The starting design is an 86-residue helical minibinder that lays its first helix across a largely nonpolar surface of an SCP2 sterol-binding domain-containing protein from Lichenicola. The target chain shown may be a single domain of that protein.

Target sequence: MSETQEIIEAIKEKSQLLSTLGHRVRIDLKDAGSILIDATEPDVAVTEADEDTEAETIITLSSENMQKLLSGKLNAMWAYTLGQLKIEGSQGVALKLSSLLKD

Starting binder sequence: SGLTEEQILERLFQDLVRIARRVLAGSLDVEEYRRIVEELMRLAKEYGRMLGDPEFAANVVMDSAKSMAKDDPGLARVLEEVVREQ

Here is the predicted structure of the unmutated complex.
């Protein structure tokens, strides 16, 4: 299983929490693939994507840092401040997503 | 209401980033640096409460202390002291 697919499965475990997000977010893993989280409908979709997949907000980071966010070992605000995480679009949506993923 | 939860969190995030950059810049004045760190702690506590994460502020400030320890252990100690005074 690729690192991208491992991360997709970890995010899917939080699908019920993600239903409150209300937005489309693409996560671009610098060293791996892209992931689309589509929470615009109650039935949240977490799928493999590419850099051409449209989303309101795009979060870019390494797969290692994504794993740290999921496990609570990296704080999203600090990662952004240090340049380890890049946000295109809404910082508020990105923050809400990172909070939902931490649990 | 005037602001959604998302808008409130976004504004708070911008304030946190602004103060976090001041913490990373360091200071030659330890008393000034302490005030900057206390402001970060206050904003981070508010953010953590809104997200239901009571450990958010302590984690942010301790991560800063670990980063700072290599280059300025005196400032890293200030960060640690602020966390401990919780």
């Amino acid at each position: 299983m690729s690192e991208t697919q491992e991360i997709i499965e970890a995010i899917k475990e939080k699908s019920q929490l993600l239903s409150t997000l209300g937005h489309r977010v693409r996560i671009d893993l610098k060293d791996a693939g892209s992931i689309l989280i589509d929470a615009t409908e109650p039935d949240v979709a977490v799928t493999e994507a590419d850099e051409d997949t449209e989303a309101e907000t795009i979060i870019t980071l390494s797969s290692e840092n994504m794993q740290k966010l999921l496990s609570g070992k990296l704080n999203a605000m600090w990662a952004y401040t240090l340049g380890q995480l890049k946000i295109e679009g809404s910082q508020g949506v990105a923050l809400k997503l990172s909070s939902l993923l931490k649990d | 209401s005037g602001l959604t939860e998302e808008q409130i969190l976004e504004r708070l995030f911008q304030d946190l980033v602004r103060i976090a950059r001041r913490v990373l810049a360091g200071s030659l004045d330890v008393e000034e640096y302490r005030r900057i760190v206390e402001e970060l702690m206050r904003l981070a506590k508010e953010y953590g409460r809104m997200l239901g994460d009571p450990e958010f502020a302590a984690n942010v400030v301790m991560d800063s202390a670990k980063s700072m320890a290599k280059d300025d252990p005196g400032l890293a100690r200030v960060l640690e002291e602020v966390v401990r005074e919780q």

All structures and effects on binding described here are computed, not measured. On the binder's first helix, Phe13 nestles among the target's Met77, Tyr80, Gln91 and Leu95, while Val17, Ala20 and Leu24 continue the contact over Met77, Tyr80 and Trp78. From the second helix, Tyr47 and Leu51 reach the target's Leu95 and Ser99, and Asp53 in the following loop forms a salt bridge with its Lys102. On the third, Val60 and Ser64 lie against the target's Trp78, with Val60 also meeting Met77. Substitutions always refer to the binder and are made on the working design, the best one so far.

With E6I/F13Y, the predicted hold of the binder on the target loosens. The variant cannot be placed reliably, so only the old contacts offer clues. Binder Glu6 merely grazes the target's His23, whereas Phe13 is closely surrounded. Tyrosine adds a hydroxyl that may lack room or a polar partner there, although the two substitutions cannot be separated.

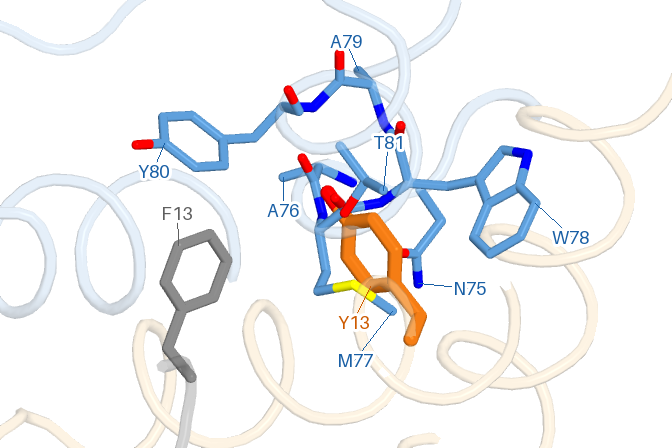
F13Y laid onto the earlier pose near target Met77, Trp78 and Tyr80, with the old side chain gray, the new one orange and target residues blue. Each close-up shows one of several predicted models, with close polar atoms joined by dashes; the description keeps to bonds found in a majority of the models.

The E10G/A20E variant, modelled in complex with the target, is seemingly a weaker binder. Its position is also uncertain. On the first helix, Glu10 only brushes target residues Ser90 to Gly92, but glycine could destabilize the helix itself. Ala20 faces the target's Met77 and Trp78, where a larger, charged glutamate plausibly fits poorly.

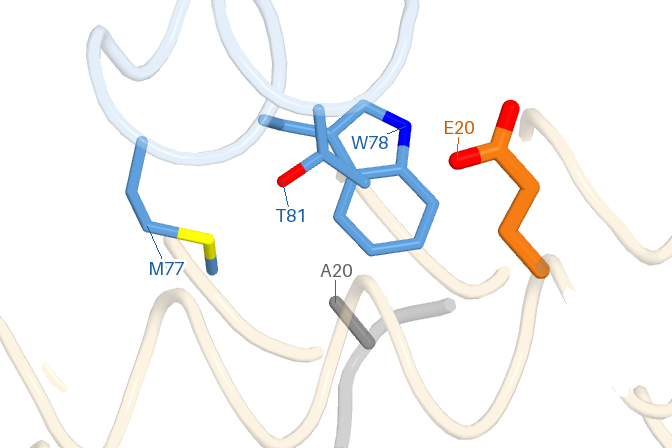
A20E superimposed on the earlier pose beside target Met77, Trp78 and Thr81.

Relative to the working design, E6P/F13I is predicted to disfavor complex formation. No dependable pose emerges. Proline removes a backbone hydrogen-bond donor near the start of the first helix, and isoleucine replaces the flat ring at position 13 with a shorter, branched group that may not span the gap between the target's Met77 and Leu95.

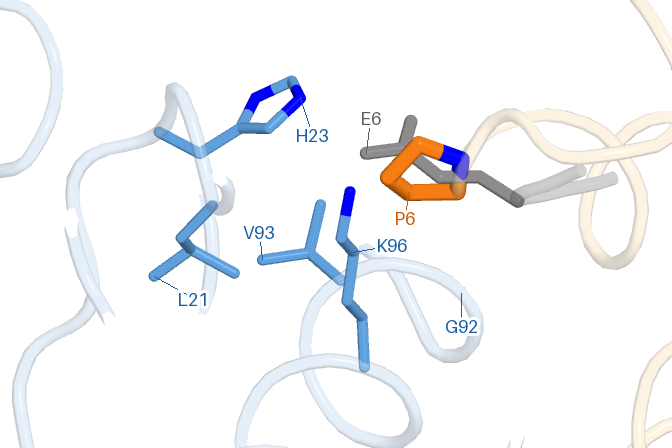
E6P with target His23, Gly92, Val93 and Lys96.

The R21Q/F56E variant is expected to bind the target far more avidly, and it becomes the working design. On the first helix, Gln21 rests against the target's Thr81, which arginine scarcely reached. On the third, Phe56 skimmed the target's Asn75 and Met77, whereas Glu56 lies loosely near Thr20, Lys96 and Leu100.

The pose has shifted. Binder Glu5 gains a salt bridge to the target's Lys96, and binder Leu9 settles on Gly92 and Lys96. In exchange, Ala20 and Val60 leave the target's Met77, and Tyr47 leaves its Leu95. This reseating may matter more than either new side chain, and neither substitution can be credited alone.

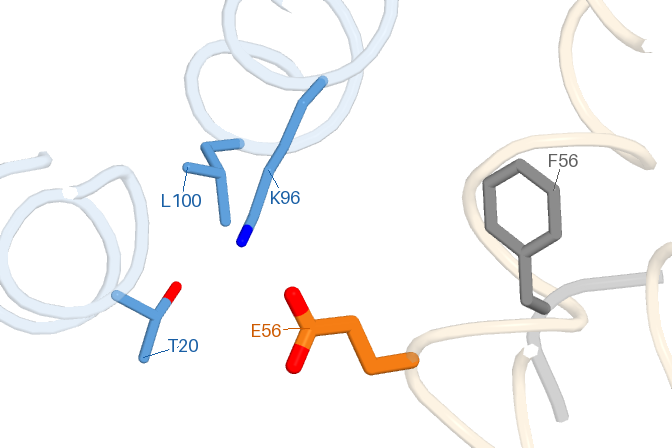
F56E near target Thr20, Lys96 and Leu100, with the old binder laid onto the new pose.

With F13V/N59A, the computed hold on the target loosens sharply. The model finds no convincing placement. In the working design, binder Phe13 reaches the target's Ile87 as well as its earlier partners, and valine would probably leave much of that space empty. Asn59, on the third helix, has only a glancing contact with the target's Ser99 to lose.

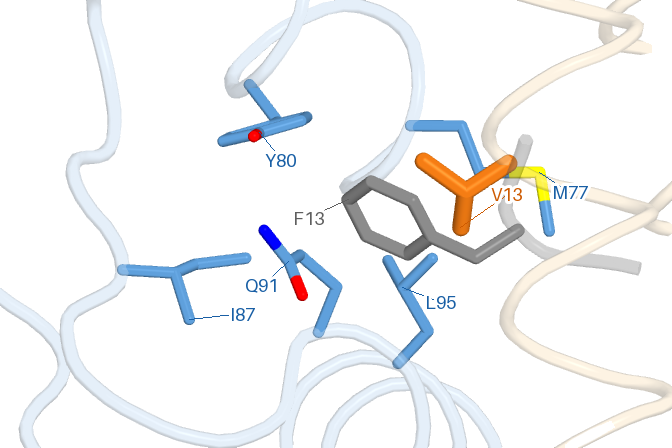
F13V among target Met77, Tyr80, Ile87, Gln91 and Leu95.

Modelled with the target, E5D/F13Y appears to be a much weaker binder. Its pose is unresolved. Aspartate keeps the charge of binder Glu5 but has less reach toward the target's Lys96. Tyrosine at position 13 has now accompanied a loss with different partner substitutions, which suggests that its hydroxyl is unwelcome.

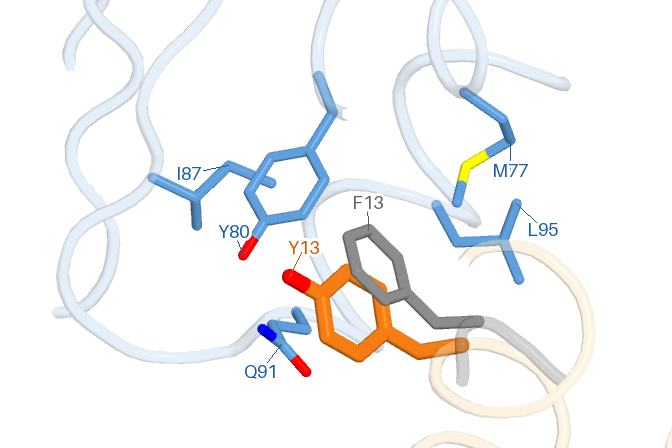
F13Y overlaid on the earlier pose, with target Met77, Tyr80, Ile87, Gln91 and Leu95.

Relative to the working design, F13L/S67A is predicted to disfavor association strongly. No trustworthy complex is obtained. Leucine preserves the nonpolar character of position 13 but not its aromatic shape. On the third helix, Ser67 touches the target's Asn75 and hydrogen-bonds to Trp78, a bond the alanine side chain cannot make. This design alone cannot apportion the loss.

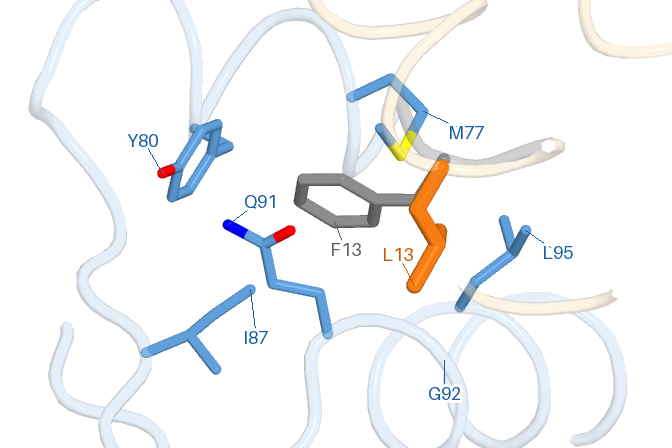
F13L placed on the earlier pose near target Met77, Tyr80, Gln91 and Leu95.

The E5S/E6F variant is expected to bind far less avidly than the working design. Binder Ser5 gives up the salt bridge to the target's Lys96 and finds no lasting partner. Binder Glu6 had hydrogen-bonded to the target's Ser90, despite lying near the like charge of the target's Glu56; Phe6 instead covers His23, Gly92 and Val93. Binder Gln21 also loses the target's Thr81. The added nonpolar contact apparently does not repay these combined losses.

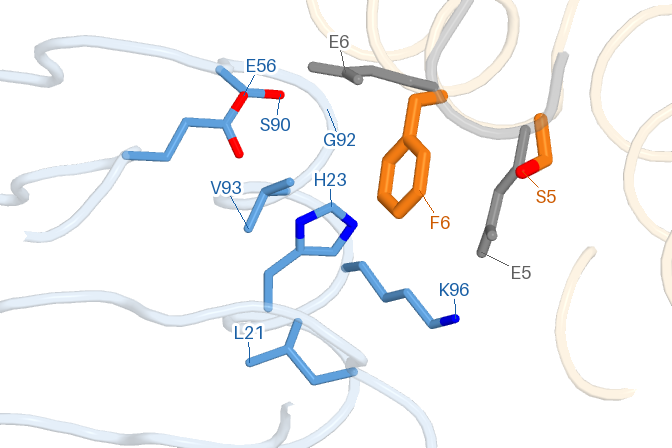
E5S/E6F with target His23, Glu56, Ser90, Gly92, Val93 and Lys96.

With L9F/M68R, the predicted grip on the target slackens greatly. The binder has no well-defined position. Its Leu9 lies close against the target's Gly92 and Lys96, where a rigid ring may be too bulky. Its Met68, on the third helix, contacts the target's Met77 and Trp78, and arginine would bring a charge to that nonpolar patch.

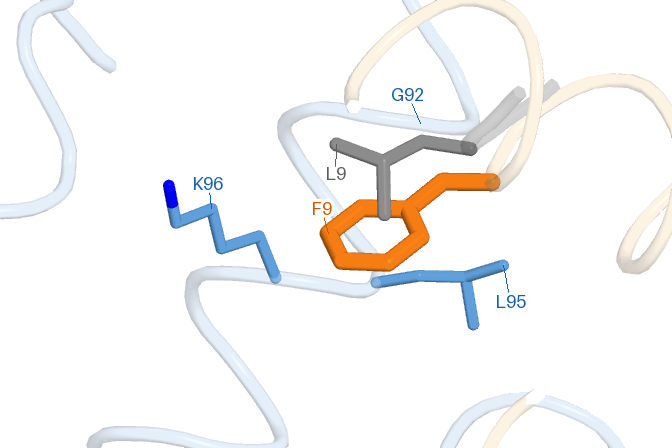
L9F beside target Gly92, Leu95 and Lys96.

The L9F/F13I variant is, as modelled, a far weaker binder. Docking is again uncertain. These positions lie one turn apart on the first helix, and moving the ring from 13 to 9 could crowd the target's Gly92 while underfilling the space by Met77 and Tyr80.

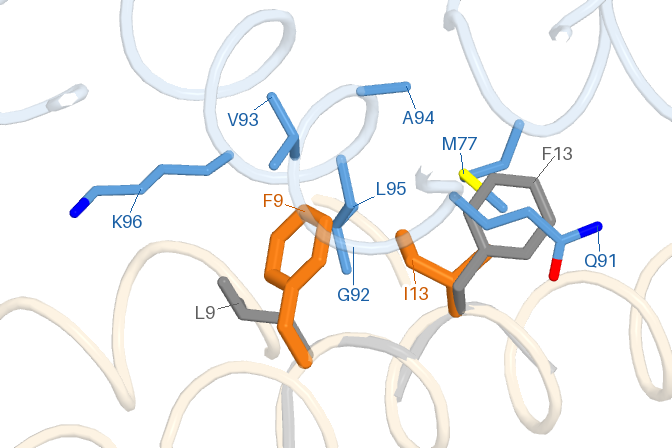
L9F/F13I laid onto the earlier pose near target Met77, Gln91, Gly92, Leu95 and Lys96.

Compared with the working design, F13Y/Y47D is computed to disfavor complex formation heavily. No reliable arrangement is found. Binder Tyr47 now only grazes the target's Lys96, so aspartate removes little direct contact, though it might disturb the second helix. The recurring Tyr13 is the likelier cause.

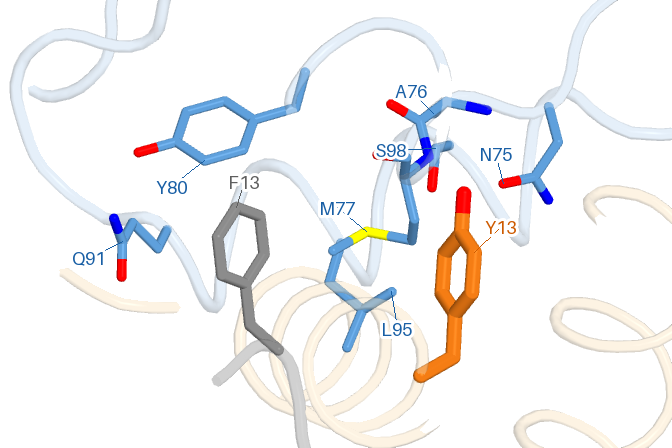
F13Y superimposed on the earlier pose beside target Met77, Tyr80, Gln91 and Leu95.

The L9F/L12I variant is predicted to bind much less avidly than the working design. It too lacks a credible pose. Binder Leu12 makes only marginal contact with the target's Leu95, and isoleucine is a modest change. Phe9 has accompanied a large loss in each pairing, consistent with limited room over the target's Gly92.

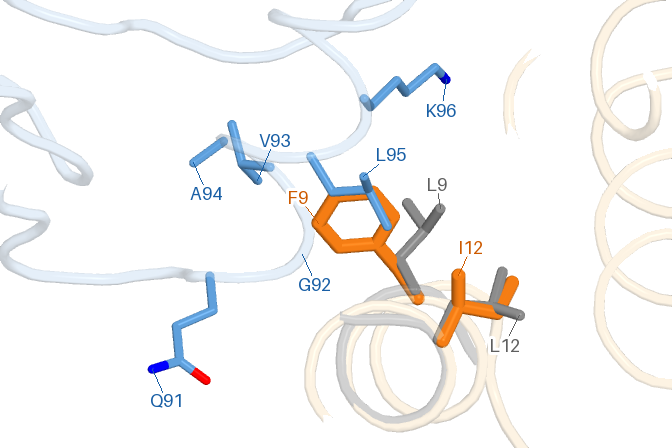
L9F/L12I overlaid on the earlier pose along target Gln91 to Lys96.

With L24R/M68L, the modelled hold on the target weakens considerably. At the end of the first helix, Arg24 retains the target's Trp78 and Leu82 but loses Thr81, and its charge probably suits this surface less than leucine does. Binder Leu68 keeps the target's Met77 and Trp78 and adds Asn75. Elsewhere on the third helix, Val60, Asp63 and Ser67 lose their respective contacts with the target's Leu95 and Lys102 and the hydrogen bond to Trp78, suggesting that this helix sits less well.

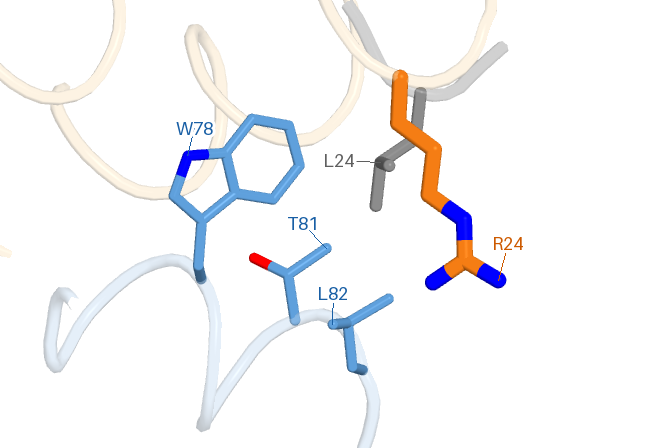
L24R against target Trp78, Thr81 and Leu82.

In the modelled complex, E6D/D63N is seemingly a much weaker binder. The shorter Asp6 loses the hydrogen bond to the target's Ser90 and just brushes His23. Binder Asp63 had hydrogen-bonded to the target's Asn75 and lain against Lys102, whereas neutral Asn63 hardly reaches the lysine. Binder Ser67 also loses its bond to Trp78. Length at position 6 and charge at position 63 may both matter.

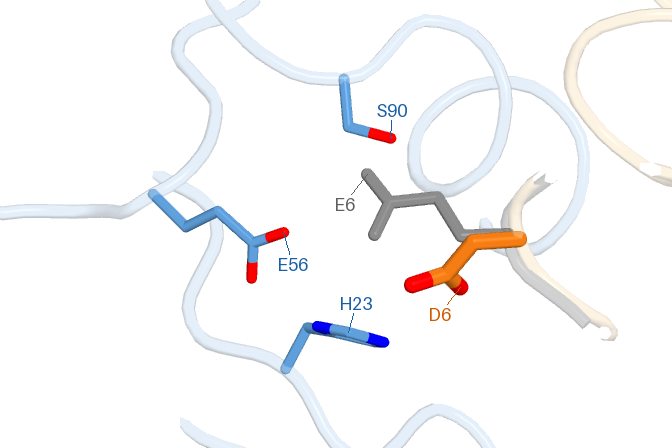
E6D near target His23, Glu56 and Ser90.

Relative to the working design, L12V/S67A is predicted to favor complex formation, and both substitutions are carried forward. Though smaller than leucine, binder Val12 makes firmer contact with the target's Leu95, perhaps by allowing a closer approach. Binder Ala67 stays against the target's Asn75 without the hydrogen bond to Trp78. Binder Val60 gains the target's Ser99, while Gln21 loses Thr81. The serine's hydrogen bond thus seems dispensable, which points toward Leu13 as the problem in F13L/S67A.

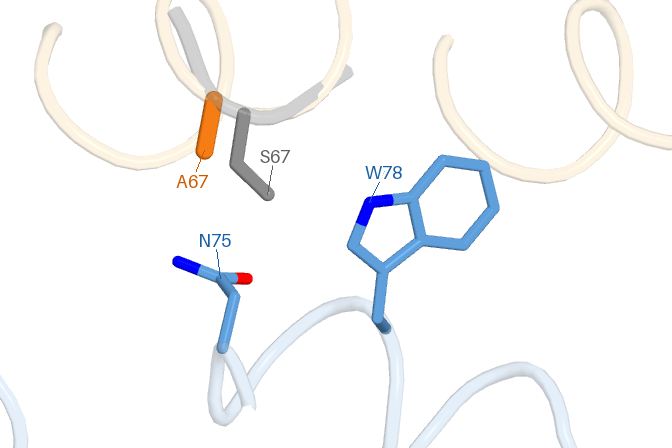
S67A beside target Asn75 and Trp78.

The Y33K/E56F variant is expected to bind more avidly still, and it becomes the working design. Position 33, on the second helix, has no persistent target contact with either side chain. The restored Phe56 lies on the target's Ser99, whereas glutamate only skirted Leu100. Binder Glu5 adds close contact with the target's Lys96, and Glu6 with Ser90 and Val93. Binder Leu16, Val23 and Val60 lose the target's Leu95, Trp78 and Ser99, respectively. Glutamate at position 56 is evidently not needed to maintain the earlier gain, although an indirect contribution from Lys33 cannot be excluded.

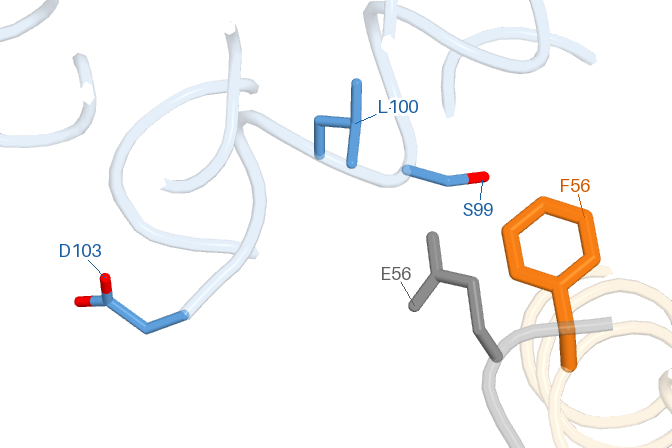
E56F with target Ser99, Leu100 and Asp103.

With E5Q/K70R, the predicted hold on the target is essentially unchanged, and the working design is kept. Binder Gln5 loses contact with the target's Lys96, salt bridge included, and Glu6 no longer presses against Ser90. On the third helix, Arg70 hydrogen-bonds to the backbone of the target's Lys73, which Lys70 only grazed. Either the changes offset each other or neither matters much here.

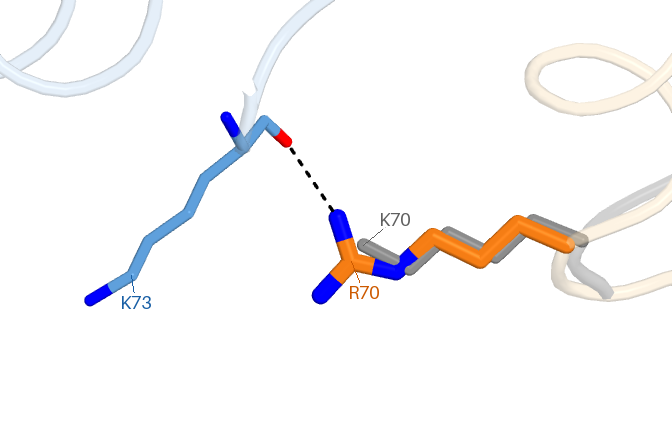
K70R beside target Lys73.

The best design overall is therefore the one obtained with Y33K/E56F. It differs from the start by L12V/R21Q/Y33K/S67A, position 56 having returned to phenylalanine. It is predicted to bind far better than the starting design, with a confidently modelled interface.

Final binder sequence: SGLTEEQILERVFQDLVRIAQRVLAGSLDVEEKRRIVEELMRLAKEYGRMLGDPEFAANVVMDSAKAMAKDDPGLARVLEEVVREQ

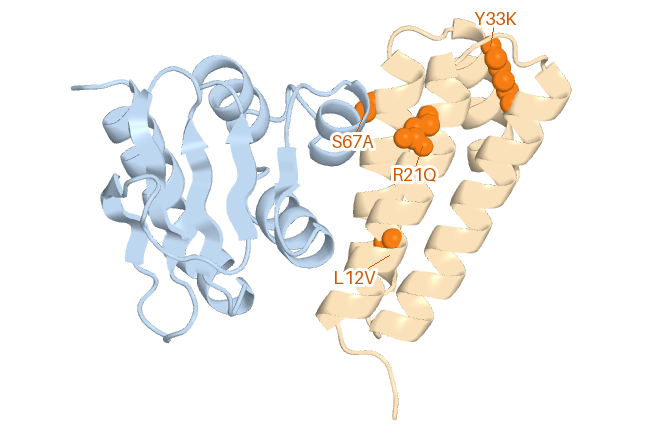
The final complex, with the target pale blue, the binder pale orange and side chains that differ from the start as orange spheres.

For this target, the predictions favor a first helix centered on Phe13, whose ring sits among the target's Met77, Tyr80, Ile87, Gln91 and Leu95. Every design with tyrosine, leucine, isoleucine or valine there fares worse, albeit always alongside another substitution. Around it, they favor aliphatic side chains: Leu9 over the target's Gly92, Val12 on Leu95, and Leu16, Val17, Ala20 and Leu24 along the patch formed by Met77, Trp78, Tyr80, Thr81 and Leu82. The third helix adds Ala67 and Met68 against the target's Trp78, Val60 on Leu95 and Phe56 on Ser99.

At the rim, the predictions favor polar residues of suitable reach, with binder Glu6 hydrogen-bonding to the target's Ser90, Gln14 to Gln91, and Asp63 pairing with Lys102. Binder Glu5 pairs with the target's Lys96, though that bridge can be given up when Arg70 is present. The changes to avoid, as far as paired substitutions can show, are replacing Phe13 or Glu6, putting a ring at position 9, and bringing charge to the nonpolar patch through positions 20, 24 or 68.